# Fitting a minibinder to a helix of a MazG-like family protein

The site on this MazG-like family protein posed a mixed chemical problem: a helical strip of alanine, valine and leucine ran between charged side chains. A binder had to cover the nonpolar surface while accommodating the charges around it.

Target sequence: MSSPGLQGSLARHVKTVEWLKAELVASVASLLRASLDGDGEALGETLATVVVATSVLARRLGIDYDDLERKVAAQVRANIQEEHQLERWYGDFSALERHLRESRRG

Starting 88-residue minibinder: MSYRERQEELRERLLELAAEAVSAEDEEERRRLMYEMIDVMEEIAEAKKRYFEENEDDVEEEYELKVVAVPIGDTWFPVGIFFEKVEQ

Folding the sequences together gives this model.
């Protein structure tokens, strides 16, 4: 009786996580549409939407933003060390790593 | 039609469109089929959001996101985007 919202809180959590999984799929669909359209402005917006959806989903799953950022940085470092094709051709992972280090100041 | 039956119907439609797109020789036809697949993906996502918004006590049901990608032209396209219930 004193905790009538505990089951409701768990139910809200599960619903929120499943809803965010659906939102992530929707954001990918939007990105694919923007790509087919050749709409450069929409590509930027939909890419941002994917990042936001992924970040919020991670938080709901118990992965806070700092932890997620560390996991991203670790993947970036691994691709640099393995000389991933994108790194060899363009330096893309090195550029991303540099950006991530500078962004932590903001 | 139940939520699960609707999701299965959409999954089958998505896979049918993918098969047509993989075998299509005309670029405009492949492009049209890709737009149709995107529409189905949006419908899958919207149906799931609506279901979980409307089912207050559905806390035990979790769904895995399943993705299958196929080459269409020179692009890998995610054609098997659907949700399957996680069995307890």
């Amino acid at each position: 009786m004193s905790s009538p919202g505990l089951q409701g809180s768990l139910a809200r959590h599960v619903k929120t996580v499943e809803w965010l999984k659906a939102e992530l799929v929707a954001s990918v669909a939007s990105l694919l549409r923007a790509s087919l359209d050749g709409d450069g402005e929409a590509l930027g917006e939909t890419l941002a939407t994917v990042v936001v959806a992924t970040s919020v989903l991670a938080r709901r799953l118990g992965i806070d933003y700092d932890d997620l950022e560390r996991k991203v940085a670790a993947q970036v470092r691994a691709n640099i060390q393995e000389e991933h094709q994108l790194e060899r051709w363009y330096g893309d992972f090195s550029a991303l790593e540099r950006h991530l280090r500078e962004s932590r100041r903001g | 039609m139940s939520y699960r039956e609707r999701q299965e119907e959409l999954r089958e439609r998505l896979l049918e469109l993918a098969a047509e797109a993989v075998s299509a020789e005309d670029e405009e036809e492949r492009r049209r089929l890709m737009y149709e697949m995107i529409d189905v993906m949006e419908e899958i996502a919207e149906a799931k959001k609506r279901y979980f918004e409307e089912n207050e006590d559905d806390v035990e049901e979790e769904y895995e996101l399943k993705v299958v990608a196929v080459p269409i032209g020179d692009t890998w396209f995610p054609v098997g985007i659907f949700f399957e219930k996680v069995e307890q």

All structures and binding effects here were computed, and however plausible, none was measured. Each mutant changed the parent sequence, meaning the best binder so far.

## Methionine 34 to leucine, phenylalanine 52 to isoleucine, glutamate 53 to aspartate, valine 59 to threonine

In the binder's second helix, Met34 touched target Leu36, Phe52 covered target Lys15 and Glu18, and Glu53 hydrogen-bonded to target Trp19. Loop residue Val59 met target Ala11.

Predicted affinity rose, and this mutant became the parent sequence. Leu34 kept its contact, while Asp53 and Thr59 only grazed the target. Ile52 added packing against target Trp19 and a backbone hydrogen bond to target Lys15, perhaps seating the helix better, though no change was tested alone.

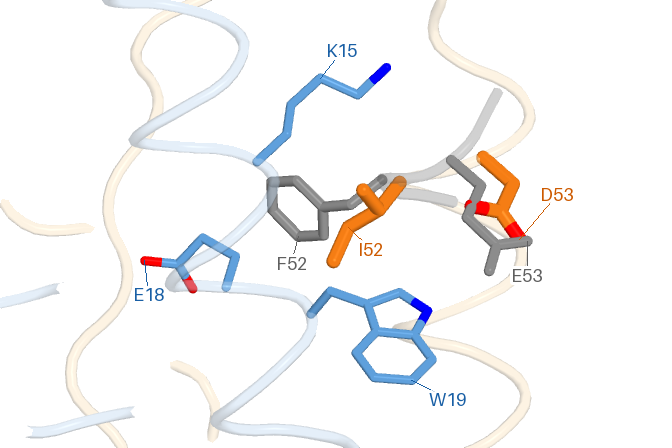
Phenylalanine 52 to isoleucine and glutamate 53 to aspartate (old gray, new orange), beside target Lys15, Glu18 and Trp19 (blue). Only one of the repeated predictions is pictured each time, with dashes for its possible hydrogen bonds; the text goes by what most predictions agree on, which may be fewer bonds.

## Asparagine 55 to tyrosine, glutamate 61 to tyrosine, tyrosine 63 to aspartate, leucine 65 to aspartate

In the binder's loop, Asn55's backbone bonded to target Lys15, and Glu61 made little contact. On its first strand, Tyr63's backbone bonded to target Glu18 and Lys21, and Leu65 touched target Val25.

Predicted affinity fell sharply, leaving no reliable pose. The aspartates probably put negative charge too near target Glu18 and Val25.

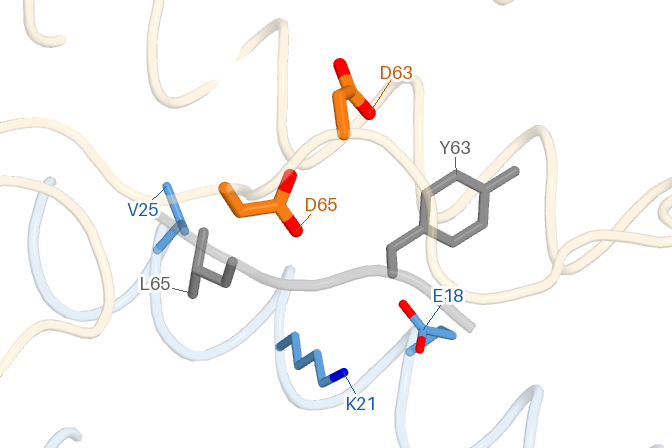
Tyrosine 63 and leucine 65 to aspartate, overlaid on the parent pose near target Glu18, Lys21 and Val25.

## Arginine 31 to leucine, tyrosine 35 to histidine, isoleucine 52 to glycine, proline 78 to alanine

The binder's helical Arg31 and Tyr35 hydrogen-bonded to target Leu36's backbone. Ile52 covered target Lys15, Glu18 and Trp19, and second-strand Pro78 met target Leu32.

The mutant fell far in predicted affinity and could not be placed confidently. Both ends of the helix may have lost their hold.

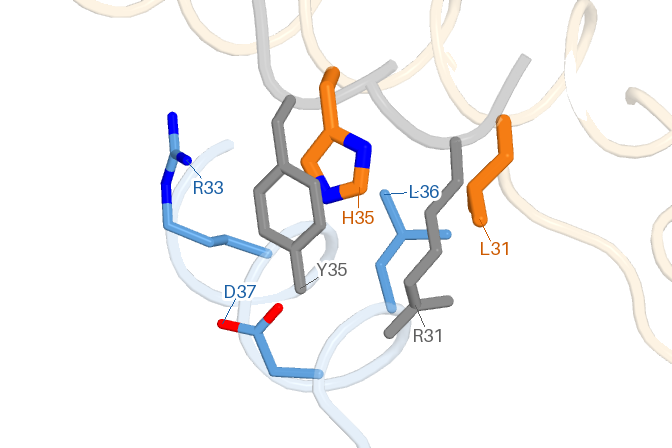
Tyrosine 35 to histidine and arginine 31 to leucine, near target Arg33, Leu36 and Asp37.

## Glutamate 42 to proline, alanine 45 to glycine, lysine 49 to arginine, aspartate 53 to glutamate

Along the binder's helix, Glu42 and Lys49 formed salt bridges with target Arg33 and Glu23, respectively. Ala45 met target Val25 and Ala26, and Asp53 brushed target Trp19.

A steep fall in predicted affinity followed, with no dependable pose. Proline and glycine both destabilize helices, a likely cause.

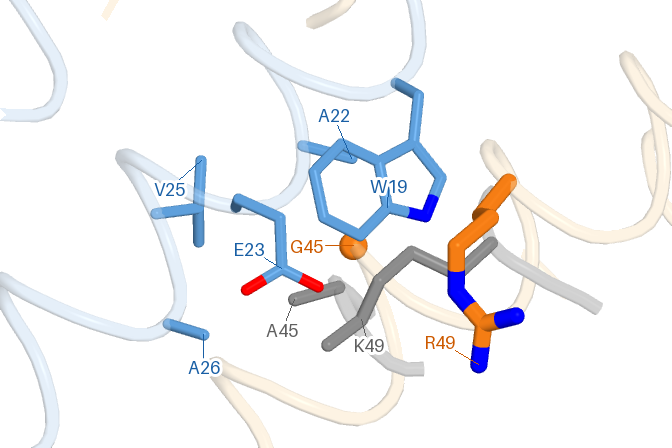
Lysine 49 to arginine and alanine 45 to glycine, near target Trp19, Glu23 and Val25.

## Glutamate 42 to lysine, glutamate 61 to lysine

Binder Glu42 paired with target Arg33, while Glu61 skimmed target Val14 and Glu18.

Predicted affinity fell heavily, and the pose became uncertain. Lys42 plausibly turned attraction to target Arg33 into repulsion.

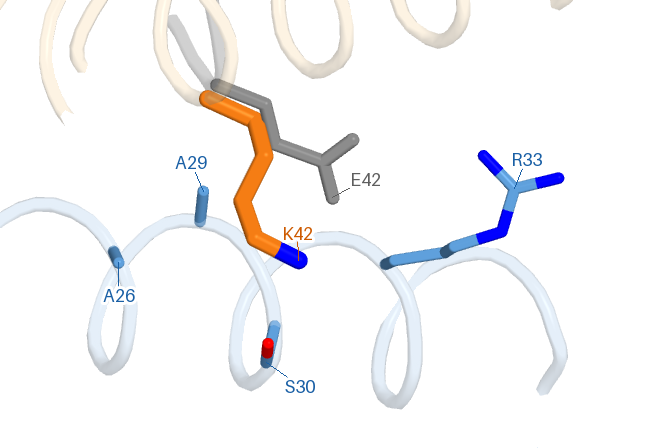
Glutamate 42 to lysine, near target Ala29 and Arg33.

## Glutamate 60 to methionine, tyrosine 63 to serine

The binder's loop residue Glu60 touched target Leu10 and Val14, and Tyr63 lay against target Glu18.

Predicted affinity rose, and both changes were carried forward. Met60 settled against target Lys15 and Glu18. Ser63 kept the backbone bonds and added a hydrogen bond to target Glu18, while the backbones of binder Glu56 and Asp58 reached target Lys15. Removing an acid and adding a small hydrogen-bond donor probably suited this acidic spot.

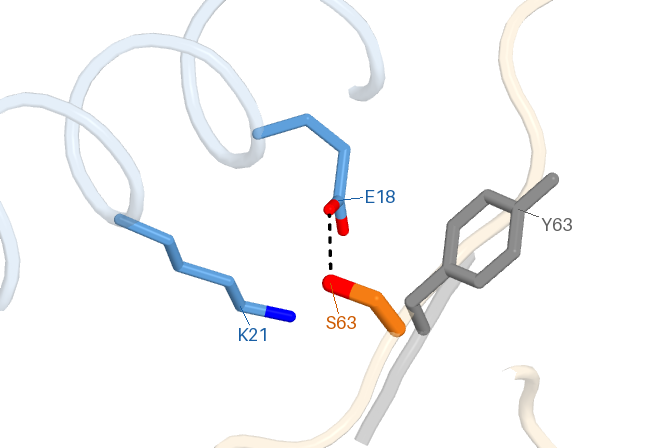
Tyrosine 63 to serine, near target Glu18 and Lys21.

## Glutamate 42 to aspartate, aspartate 58 to tyrosine

Binder Glu42 touched target Ala29 and paired with target Arg33. Asp58's backbone bonded to target Lys15.

This time predicted affinity fell. Both new residues made only glancing contact. Aspartate kept the charge at position 42 but was apparently too short for the salt bridge.

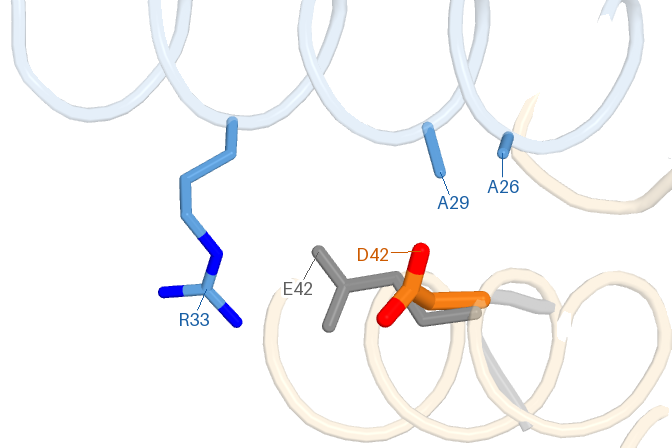
Glutamate 42 to aspartate, near target Ala26, Ala29 and Arg33.

## Lysine 49 to leucine, aspartate 58 to leucine, leucine 65 to tyrosine, isoleucine 81 to valine

Binder Lys49 paired with target Glu23, Asp58 bonded to target Lys15, and Leu65 made scant contact. Second-strand Ile81 covered target Val25 and Val28.

Predicted affinity fell greatly. Tyr65 reached target Leu24, but Leu49 lost target Glu23, Val81 lost target Val25, and backbone bonds from the loop and first strand disappeared. Those losses probably outweighed the new packing.

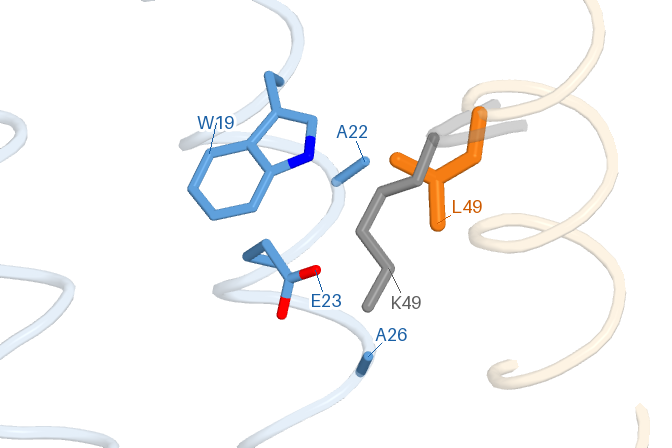
Lysine 49 to leucine, near target Trp19, Ala22 and Glu23.

## Arginine 31 to leucine, methionine 41 to asparagine, alanine 45 to glycine, proline 78 to lysine

Binder Arg31 bonded to target Leu36, Met41 and Ala45 covered the strip around target Val25, and Pro78 grazed target Leu32.

The fall in predicted affinity was large, and no convincing pose emerged. Asparagine and glycine likely weakened both the helix and its nonpolar face.

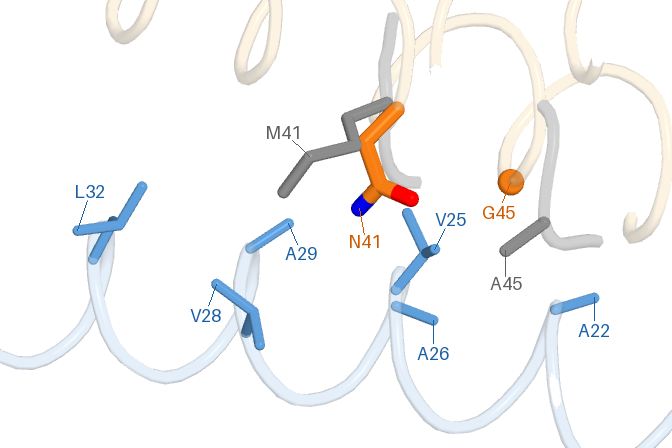
Methionine 41 to asparagine and alanine 45 to glycine, near target Val25, Val28 and Ala29.

## Arginine 31 to leucine, glutamate 42 to aspartate, glutamate 56 to arginine, isoleucine 81 to valine

Binder Arg31, Glu42 and Glu56 made polar contacts with target Leu36, Arg33 and Lys15, respectively. Ile81 spanned target Val25 and Val28.

Predicted affinity fell. Arg56 kept its backbone bond, but Leu31 offered only packing, Asp42 missed the salt bridge, and Val81 lost target Val28. Shorter reach again seemed costly.

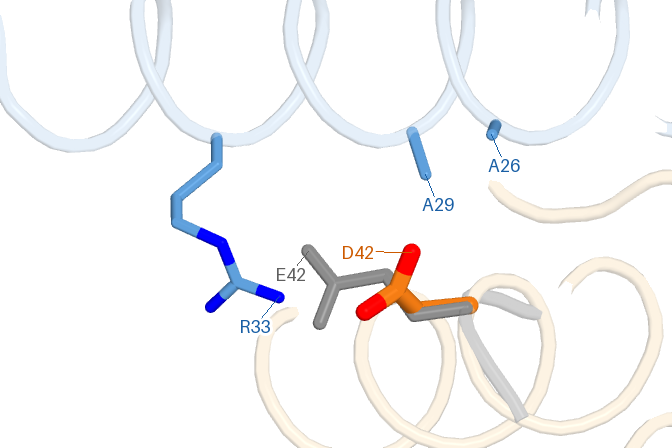
Glutamate 42 to aspartate, beside target Ala26, Ala29 and Arg33.

## Isoleucine 38 to histidine, methionine 41 to arginine

The binder's helical Ile38 touched target Ala29, Leu32, Arg33 and Leu36, while Met41 covered target Val25, Val28 and Ala29.

Predicted affinity fell steeply, without a trustworthy pose. Burying polar or charged groups against this nonpolar strip was probably unfavorable.

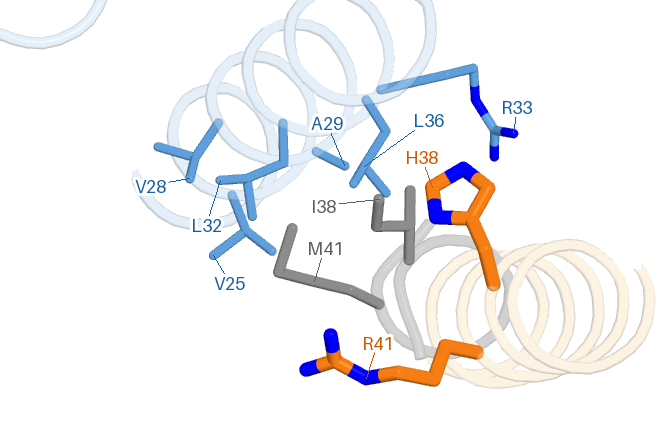
Methionine 41 to arginine and isoleucine 38 to histidine, overlaid on the parent pose near target Val25, Ala29 and Leu32.

## Methionine 60 to glutamate, isoleucine 81 to alanine

Binder Met60 rested against target Lys15 and Glu18, and Ile81 against target Val25 and Val28.

The result was a fall in predicted affinity. Glu60 sat close to target Glu18, and Ala81 no longer reached target Val28. Repulsion, lost packing or both could explain it.

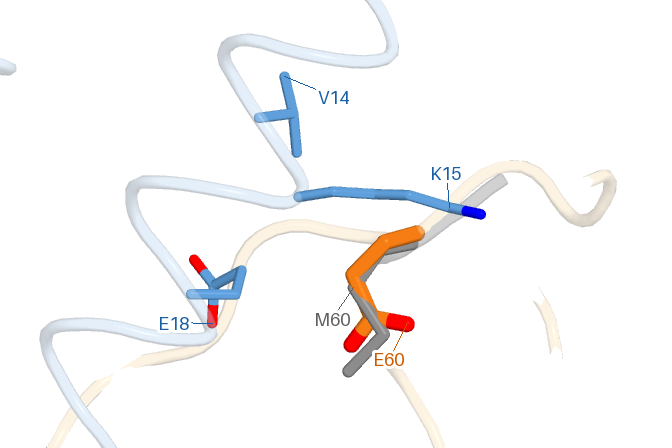
Methionine 60 to glutamate, near target Val14, Lys15 and Glu18.

## Alanine 21 to serine, arginine 31 to alanine, lysine 49 to leucine, serine 63 to tyrosine

The binder's first-helix Ala21 had no lasting target contact. Its Arg31, Lys49 and Ser63 made polar contacts with target Leu36, Glu23 and Glu18, respectively.

Predicted affinity fell. Ser21 remained unengaged, and those polar side-chain interactions vanished, which likely accounted for the decline.

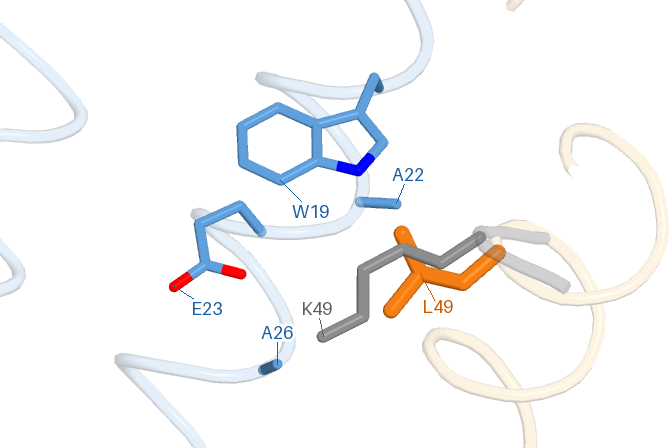
Lysine 49 to leucine, beside target Trp19, Ala22 and Glu23.

## Tyrosine 35 to arginine, isoleucine 38 to alanine, lysine 49 to glutamine, glutamate 62 to threonine

Binder Tyr35 hydrogen-bonded to target Asp37, Ile38 packed around target Leu32, Lys49 paired with target Glu23, and loop residue Glu62 brushed target Glu18.

Predicted affinity held about level, and the parent sequence stayed. Arg35 paired with target Asp37 but approached the like-charged target Arg33. Ala38 covered less, Gln49 lost the salt bridge, and Thr62 packed against target Glu18. Gains and losses may have cancelled.

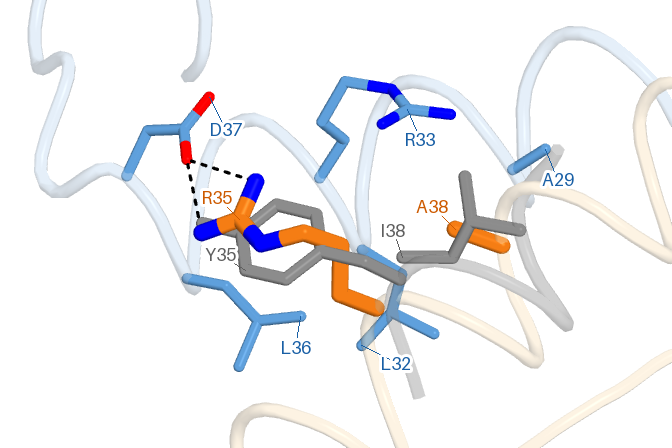
Isoleucine 38 to alanine and tyrosine 35 to arginine, near target Leu32, Arg33 and Asp37.

## Isoleucine 38 to alanine, lysine 49 to methionine, glutamate 56 to proline, isoleucine 81 to leucine

Binder Ile38 and Ile81 covered the nonpolar strip, Lys49 lay along target Trp19, Ala22 and Glu23, and Glu56's backbone bonded to target Lys15.

Predicted affinity rose, making this the parent sequence. Ala38 covered less, and Pro56 kept the backbone bond. Met49 gave up the salt bridge but, unlike leucine or glutamine, still packed against target Glu23. Leu81 additionally reached target Leu24. Broader strand packing and a stiffer loop may both have helped.

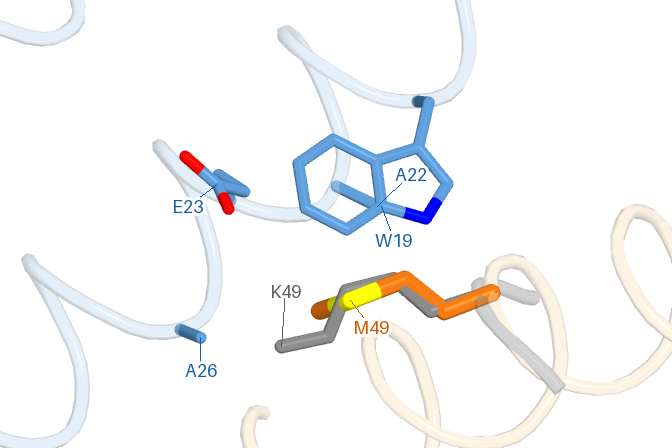
Lysine 49 to methionine, near target Trp19, Ala22 and Glu23.

## Lysine 48 to threonine, isoleucine 52 to phenylalanine

The binder's helical Lys48 formed a salt bridge with target Glu18, while Ile52 touched target Lys15, Glu18 and Trp19.

Predicted affinity barely moved, so neither change was kept. Thr48 retained packing without the bridge, and Phe52 lost target Trp19. A new salt bridge between binder Asp53 and target Lys15 perhaps compensated.

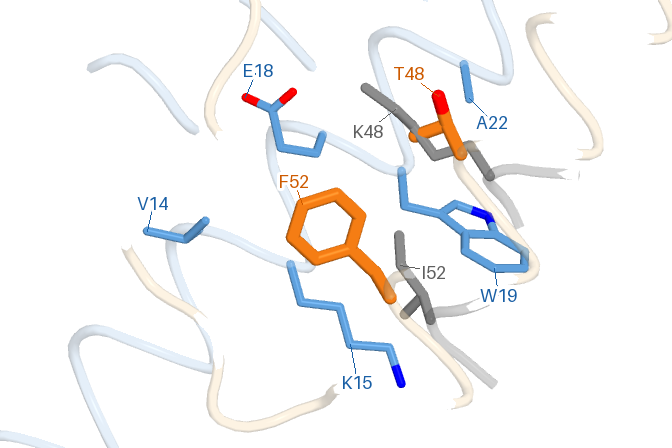
Isoleucine 52 to phenylalanine and lysine 48 to threonine, near target Lys15, Glu18 and Trp19.

## Arginine 31 to valine, aspartate 39 to glutamine, lysine 48 to phenylalanine, glutamate 62 to tyrosine

In the binder's helix, Arg31 bonded to target Leu36, and Asp39 and Lys48 paired with target Arg33 and Glu18, respectively. Glu62 made little contact.

Predicted affinity fell sharply, leaving the pose unresolved. Removing several polar anchors together was a plausible cause.

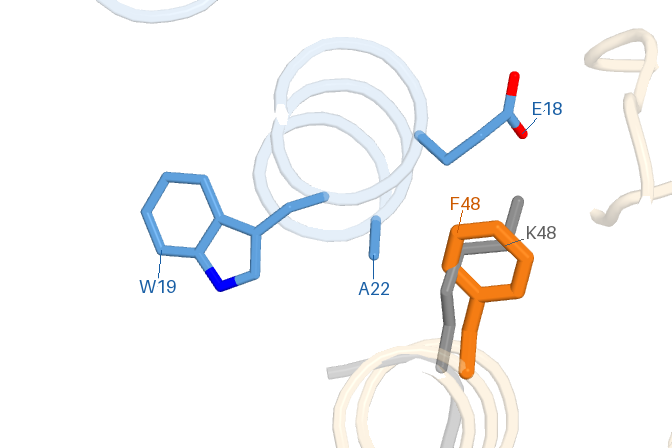
Lysine 48 to phenylalanine, near target Glu18, Trp19 and Ala22.

## Tyrosine 35 to tryptophan, aspartate 39 to glutamine, aspartate 57 to glutamine, glutamate 61 to lysine

Binder Tyr35 hydrogen-bonded to target Asp37, and Asp39 paired with target Arg33. Loop residues Asp57 and Glu61 only skirted the target.

A large fall in predicted affinity followed. Trp35 packed without the hydrogen bond, Gln39 scarcely reached target Arg33, and the loop changes stayed peripheral. The lost polar contacts probably mattered most.

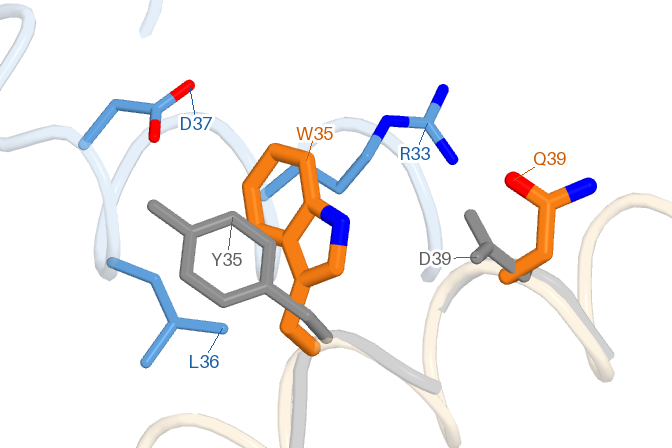
Tyrosine 35 to tryptophan and aspartate 39 to glutamine, near target Arg33, Leu36 and Asp37.

## What this target wanted from a binder

The best design was the last parent sequence, far above the start in predicted affinity. It carried Leu34, Ala38, Met49, Ile52, Asp53, Pro56, Thr59, Met60, Ser63 and Leu81.

Final sequence: MSYRERQEELRERLLELAAEAVSAEDEEERRRLLYEMADVMEEIAEAKMRYIDENPDDTMEESELKVVAVPIGDTWFPVGLFFEKVEQ

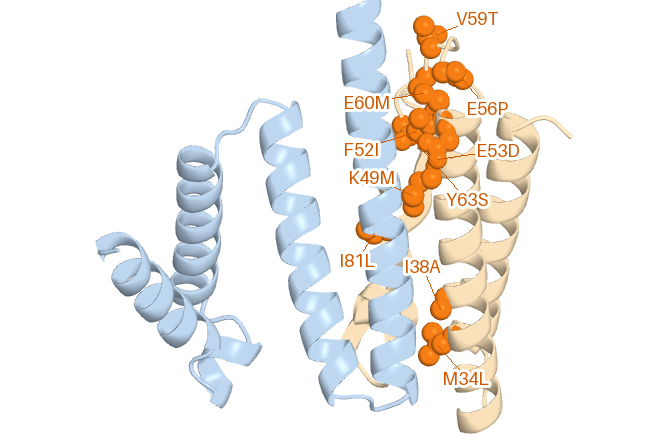
The final complex, with the target pale blue, the binder pale orange and changed side chains as orange spheres.

Because changes came in groups, preferences at single positions remained inferences. Over the target's strip from Ala22 to Leu32, the predictions favored nonpolar binder residues: Met41, a small Ala45, Phe83, and leucine or isoleucine rather than anything shorter at 81. Alanine sufficed at 38, and Met49 and Ile52 suited target Trp19.

At one end, they favored binder Asp39 and a full-length Glu42 against target Arg33, with Arg31 and Tyr35 hydrogen-bonding to target Leu36 and Asp37. At the other, they favored loop backbone bonds to target Lys15 and uncharged Met60 and Ser63 beside target Glu18.

The predictions argued against glycine or proline within the binding helix, charges over the nonpolar strip, extra acids near target Glu18, and loss of the salt bridges to target Arg33.